Q: The target is a PadR family transcriptional regulator from Amygdalobacter, possibly a single domain of it: MGGDKTGMYYSVSAQLIECMILAIVAKADSYGYEISRSIKQVADIKESTLYPILKRLVNSSFLTTYEEEIQGRRRKYYHLTEEGQGQLAMLRSEWKTYRSVLDAIIVEGKTYDE

The starting minibinder is: NNSSEEARKKALAMRIIRKYARMIRAGPDPDDIDDALYEADDNGLFEYMDLAFNILLRAKEEKKAELKQ

Here is the predicted structure of the unmutated complex.
Amino acid sequence: MGGDKTGMYYSVSAQLIECMILAIVAKADSYGYEISRSIKQVADIKESTLYPILKRLVNSSFLTTYEEEIQGRRRKYYHLTEEGQGQLAMLRSEWKTYRSVLDAIIVEGKTYDE
Amino acid sequence: NNSSEEARKKALAMRIIRKYARMIRAGPDPDDIDDALYEADDNGLFEYMDLAFNILLRAKEEKKAELKQ
């Protein structure tokens, strides 16, 4: 799996995309196209992957939506809920563990007993 | 078989794309792609969402280039 539009060698899983979305919205309420642009700086994600994840995060109550009128048009914004803050905290913890295990193997050459 | 349903889905997807492309070309705010993708999703047009995005993004980029002149 070689480089893509982002120049990154490794791909990003759907679970990491979920974490990235929640982290982006935690910083500031955002909308789908803005979220897509942010993620595409580091991952080659398709809209057919991104928008269903956004829908699932709303259905799971981790995000809510509201609309604002921009130049006579309604734009759907995403807001991180209290439940979403908890989910983000859990995903950040899982990322720290995942990172540590990968570094131990890839960088340090460590192996683990089964 | 689904060939007539496939034709109907394609026609609907193209109508959505054309509608939002016209809005992008006419409007001052090039950030309306989300509405096209929400409408495609609401109509079960998942296989056309990436096509819609690419066409509409090109329309936005062409509008931005036109405005720089």

Where do they meet?

A: The binder's second and third helices cover target helix residues including G32, Y33, E47, S48, Y51 and K55, beside a basic strand running from R73 to K76. All structures here are modeled, so every effect on binding is a prediction. Each mutant is compared with the template, the best binder so far.

Q: Binder D35, in helix 2, only grazes target R74. What happens to binding with D35→N?

A: It likely rises sharply, and this mutant becomes the template. N35 hydrogen-bonds to the backbone of target R74, so an amide may fit here better than a short carboxylate. Binder I33 also gains contact with target Y33, while binder D31 loses its salt bridge to target R75.

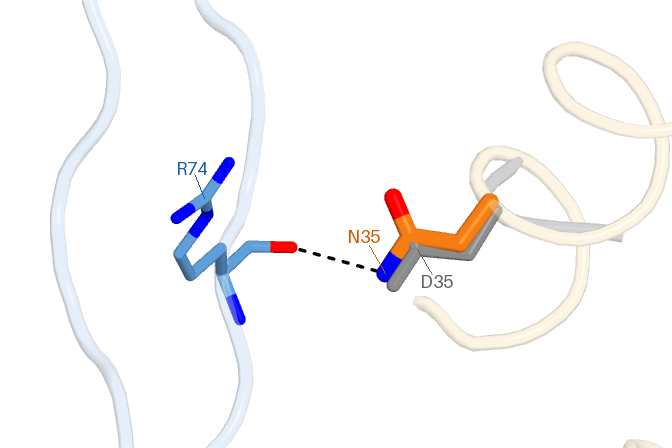
D35→N beside target R74, with the old side chain gray, the new one orange and target residues blue. Each close-up shows one of several predicted models, with close polar atoms joined by dashes; only those that persist from model to model count as bonds in the text.

Q: Binder L37 rests against target E47 and Y51, and F46, in helix 3, against target S48. True or false: L37→I with F46→Y would favor binding.

A: False; predicted binding is about the same, and the template stays. I37 keeps the same partners and Y46 hydrogen-bonds to the target S48 backbone, but binder M49 leaves target Y51, perhaps offsetting any gain.

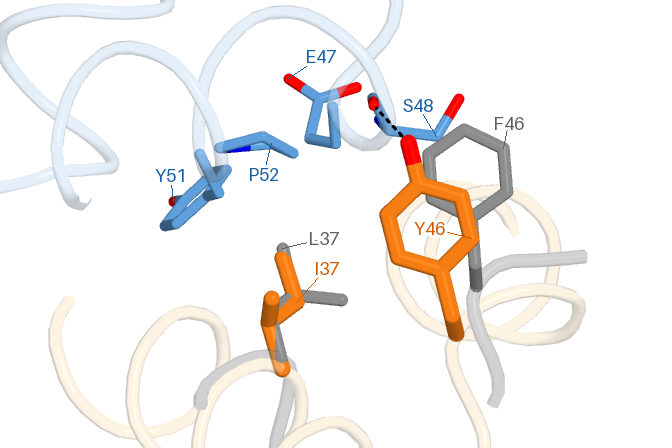
L37→I and F46→Y with target E47, S48, Y51 and P52.

Q: Binder M23, in helix 1, touches target R73. D34, in helix 2, hydrogen-bonds to target Y51 and the backbone of G32 and Y33. Does the M23→L, D34→E mutant hold on as well?

A: No, it is predicted to hold far less well, and no reliable bound arrangement emerges. The longer glutamate may disrupt those bonds, though either replacement could be responsible.

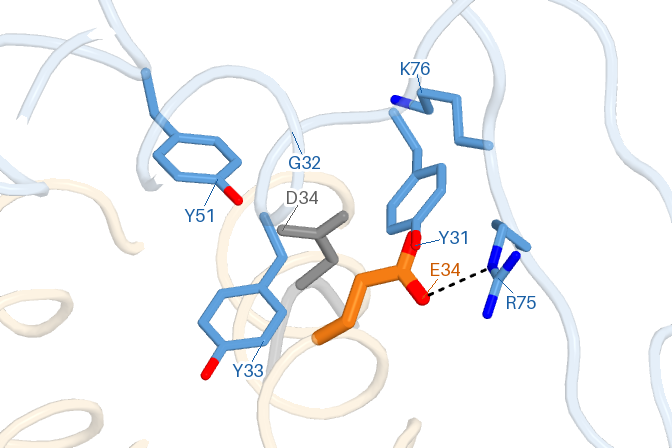
D34→E amid target G32, Y33 and Y51.

Q: Binder Y38, in helix 2, lies against target Y51 and K76 and hydrogen-bonds to Y78. What happens with Y38→E plus D34→L?

A: Binding likely drops steeply. E38 forms a salt bridge with target K76, and L34 touches target G32, E47 and Y51. These contacts probably cannot repay the hydrogen bonds lost at both positions.

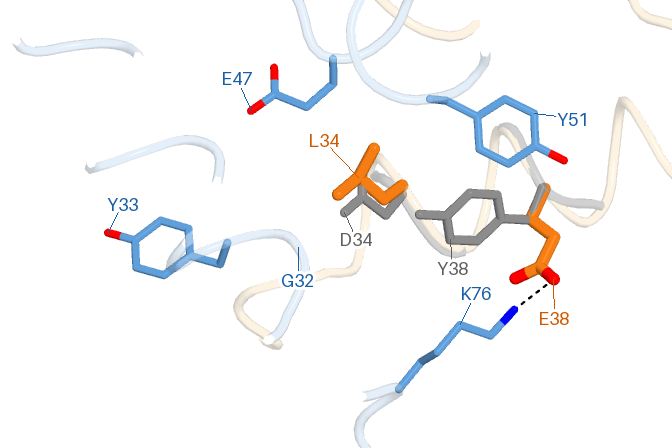
D34→L and Y38→E near target G32, Y51 and K76, with the old binder laid onto the new pose.

Q: True or false: replacing that same ring alone, with Y38→S, would favor binding.

A: False; it is predicted to disfavor binding strongly. Serine scarcely reaches target Y51 and K76 and makes no bond to Y78, suggesting that this position needs tyrosine's size and reach.

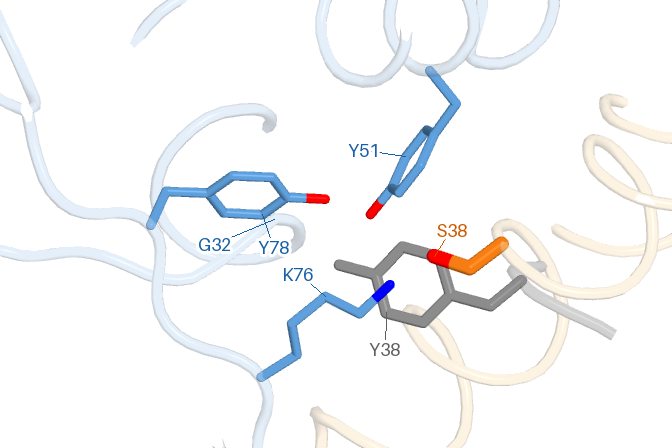
Y38→S with target Y51, K76 and Y78.

Q: Binder I33, in helix 2, leans on target Y33. Does I33→V hold on as well?

A: No, its modeled grip is weaker. Valine makes no lasting target contact, probably because it is one carbon smaller, although the salt bridge from binder D31 to target R75 returns.

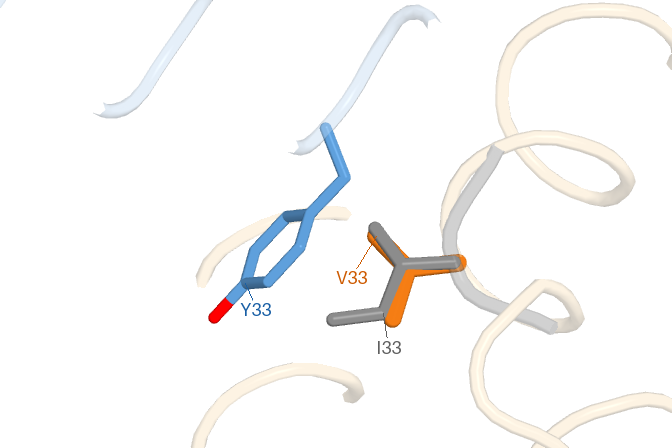
I33→V beside target Y33.

Q: Binder D50, in helix 3, touches target K46 and hydrogen-bonds to the E47 and S48 backbone and the S48 side chain. What happens with D50→H plus Y38→H, at the ring facing target Y51?

A: Binding likely falls a long way, with no dependable placement of the binder. Histidine may reproduce neither set of polar contacts, but the two effects cannot be separated.

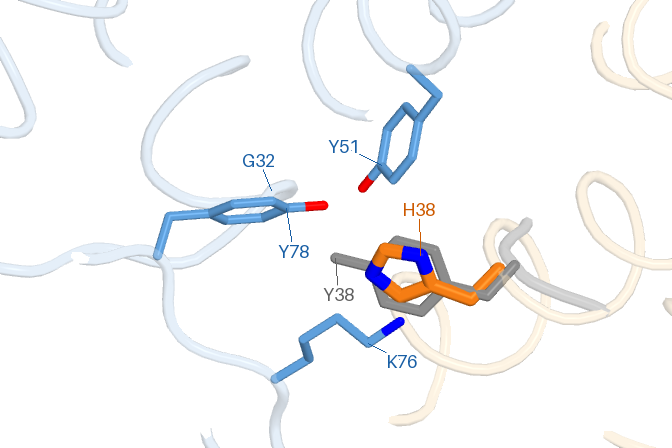
Y38→H with target Y51, K76 and Y78.

Q: Binder L37 meets target E47 and Y51, and K60, in helix 3, meets target Y33. True or false: L37→N with K60→I would favor binding.

A: False; predicted binding is far worse, and the bound structure is uncertain. A polar asparagine may sit poorly against target Y51, though K60→I could contribute.

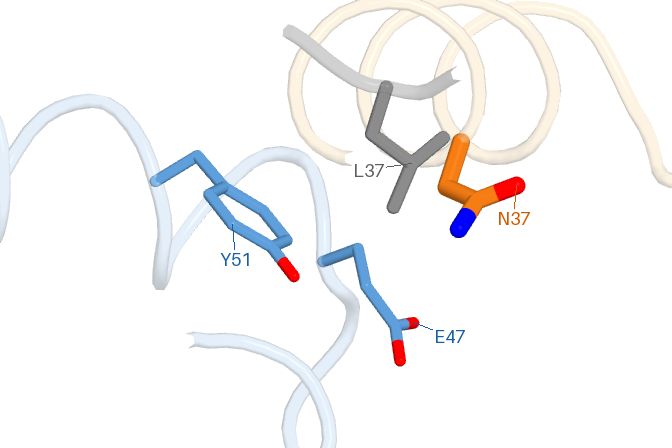
L37→N beside target E47 and Y51.

Q: Does L37→I alone, facing those same target residues E47 and Y51, hold on as well?

A: Yes, about as well in the prediction, so the template is unchanged. Isoleucine keeps both contacts, suggesting that either hydrophobic shape serves.

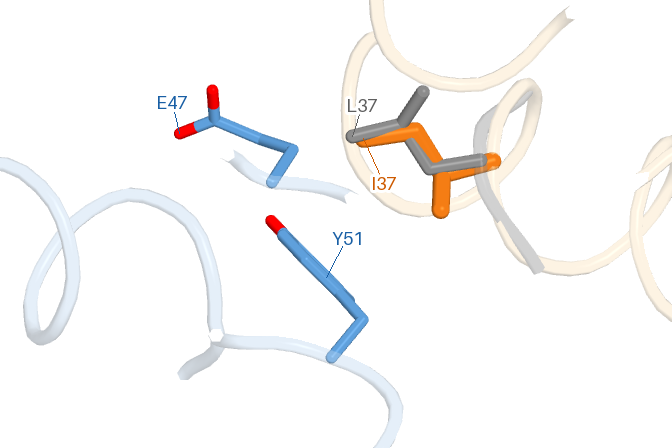
L37→I beside target E47 and Y51.

Q: Binder I33 and K60 both touch target Y33. What happens with I33→T and K60→E?

A: Binding likely goes down greatly, leaving no trustworthy model of the contacts. Together they may remove too much nonpolar surface from around that ring.

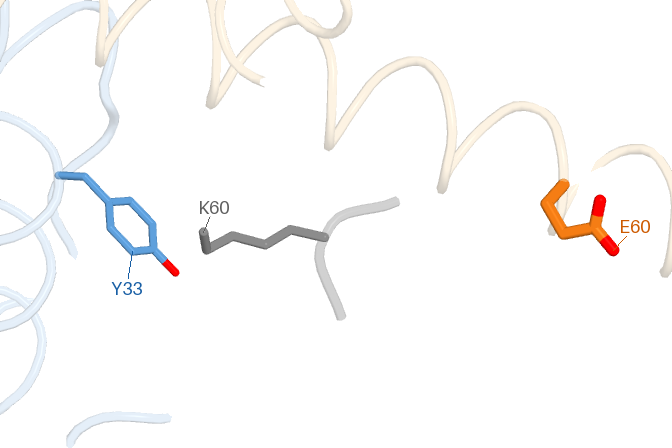
K60→E near target Y33, with the mutant laid onto the earlier design's pose.

Q: Binder D41, in helix 2, forms a salt bridge with target K55, and F46 touches target S48. True or false: D41→L with F46→V would favor binding.

A: True, by a large predicted margin, and both enter the template. L41 nestles against target Y51, P52 and K55, while V46 hardly reaches target S48. Binder D42 takes over the salt bridge, and binder G27 and D31 gain polar contacts with target R73 and R75, respectively. Added hydrophobic contact with the charge pairing preserved may explain the gain, though neither replacement is tested alone.

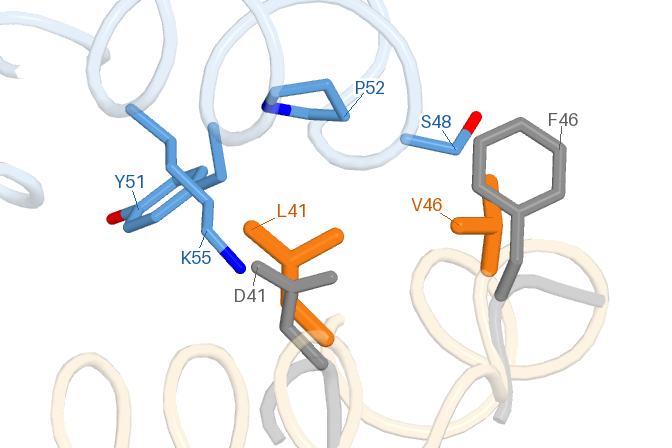
D41→L and F46→V with target S48, Y51, P52 and K55.

Q: Binder D34 bonds to target G32, Y33 and Y51, while E61, in helix 3, just brushes target Y33. Does D34→E with E61→V hold on as well?

A: No, it is expected to hold far less well. E34 bonds to target Y78 instead, V61 has no stable partner, and binder M23 and G27 lose their backbone bonds to target R73. Glutamate probably overshoots the site that aspartate fits, although E61→V may also matter.

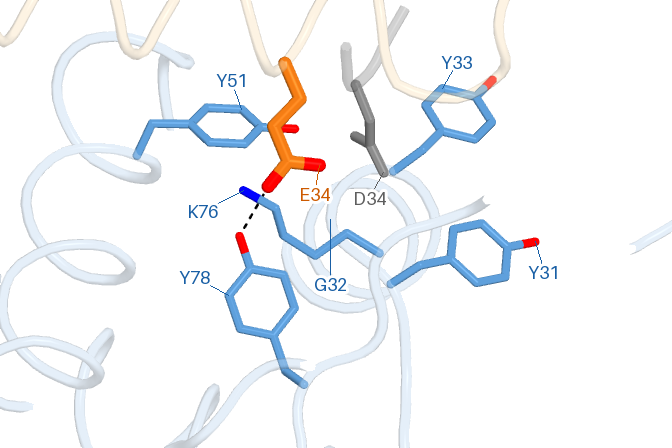
D34→E with target G32, Y33, Y51 and Y78.

Q: Binder I33 contacts target Y33, and binder Y38 bonds to target Y78. What happens with I33→Y and Y38→F?

A: Binding likely declines sharply. The new tyrosine still touches target Y33, and F38 lies against target Y51 and Y78 without the hydrogen bond. The missing hydroxyl, the extra bulk at binder position 33, or both could be the cause.

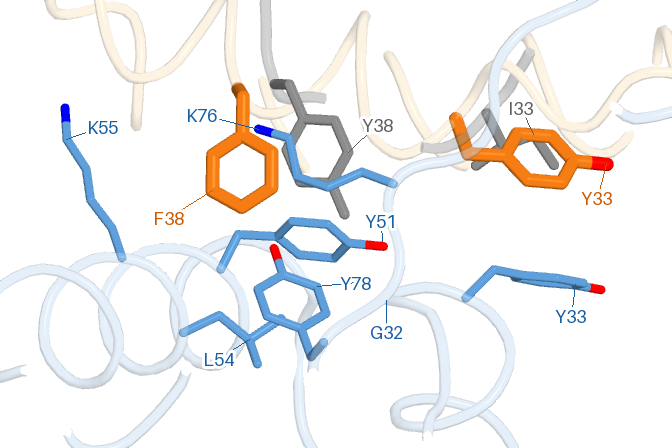
I33→Y and Y38→F with target Y33, Y51, K76 and Y78.

Q: Binder D50 hydrogen-bonds to target E47 and S48. True or false: D50→I would favor binding.

A: False; computed binding is much weaker. Isoleucine merely touches target S48. Aspartate's hydrogen bonds apparently outweigh any repulsion from nearby target E47.

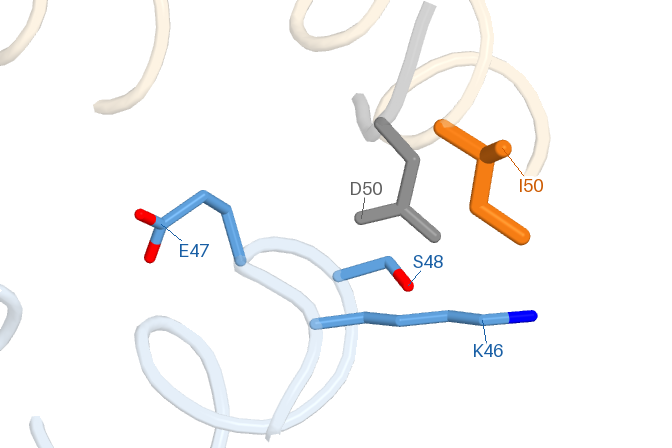
D50→I with target K46, E47 and S48.

Q: Binder D29, in a loop, now rests on target R73, and K60 only skims target Y33. Does D29→S with K60→L hold on as well?

A: Yes, and it is predicted to hold better, so both join the template. S29 still meets target R73 and L60 still only skims target Y33, so the contacts do not explain the gain.

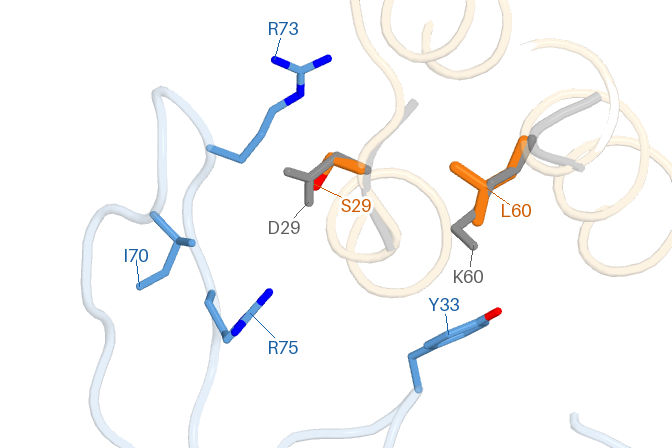
D29→S and K60→L with target Y33, I70, R73 and R75.

Q: Binder N35 bonds to the backbone of target R74. What happens with N35→E?

A: Binding likely stays put, and the template keeps N35. Glutamate loses that bond and approaches the like charge of target E67. Neither the bond nor a neutral side chain therefore seems essential, leaving asparagine's advantage over aspartate partly unexplained.

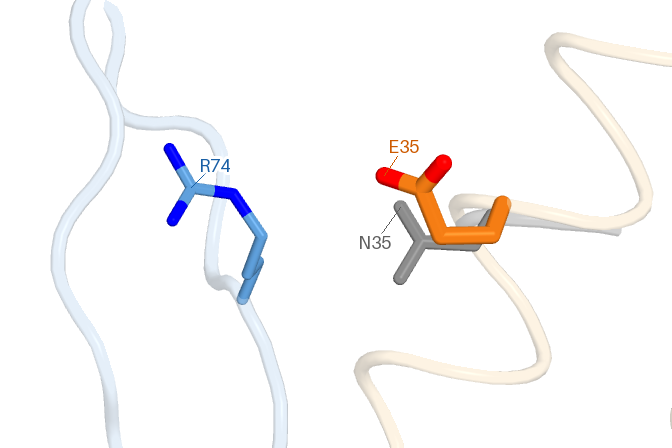
N35→E beside target R74.

Q: Binder D34 still bonds to target G32, Y33 and Y51. True or false: D34→I would favor binding.

A: False; it is expected to disfavor binding heavily. Isoleucine touches target Y33 and Y51 without hydrogen bonds, while binder I33 loses target Y33 and binder D42 its salt bridge to target K55. A short carboxylate accepting backbone hydrogen bonds probably anchors helix 2.

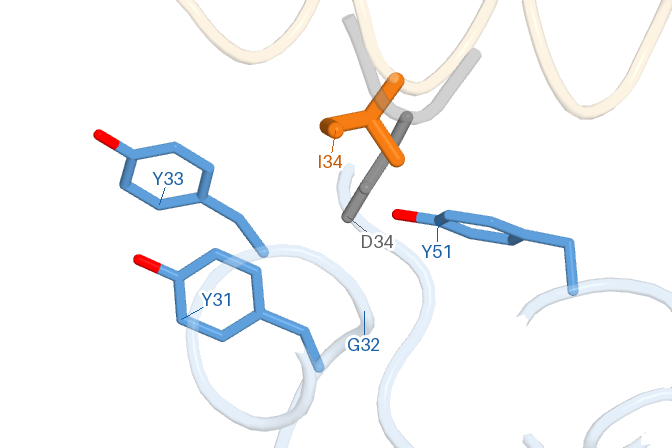
D34→I with target Y31, G32, Y33 and Y51.

Q: Which design is best overall?

A: The one carrying D29→S, D35→N, D41→L, F46→V and K60→L, predicted to bind far better than the start through a confidently modeled interface: NNSSEEARKKALAMRIIRKYARMIRAGPSPDDIDNALYEALDNGLVEYMDLAFNILLRALEEKKAELKQ

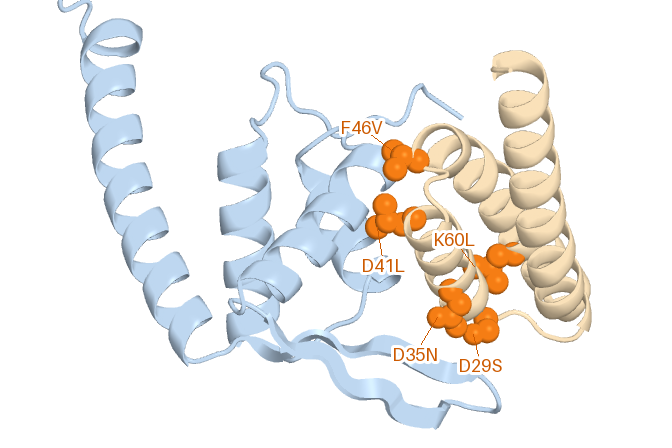
The final complex, with the target pale blue, the binder pale orange and side chains that differ from the start as orange spheres.

Q: What does this target want from a binder?

A: The predictions favor aspartates at binder positions 34 and 50 to hydrogen-bond with the target backbone, and tyrosine at 38 to span target Y51, K76 and Y78. Around these they favor hydrophobic side chains: isoleucine at 33 against target Y33, leucine or isoleucine at 37, and probably leucine at 41 by target Y51 and P52. Binder D31, D32 and D42 pair with target R75, R73 and K55, respectively.

They argue against making either anchoring aspartate hydrophobic or shrinking binder I33 or Y38. On the less certain evidence of paired replacements, they also discourage lengthening binder D34 or making L37 polar.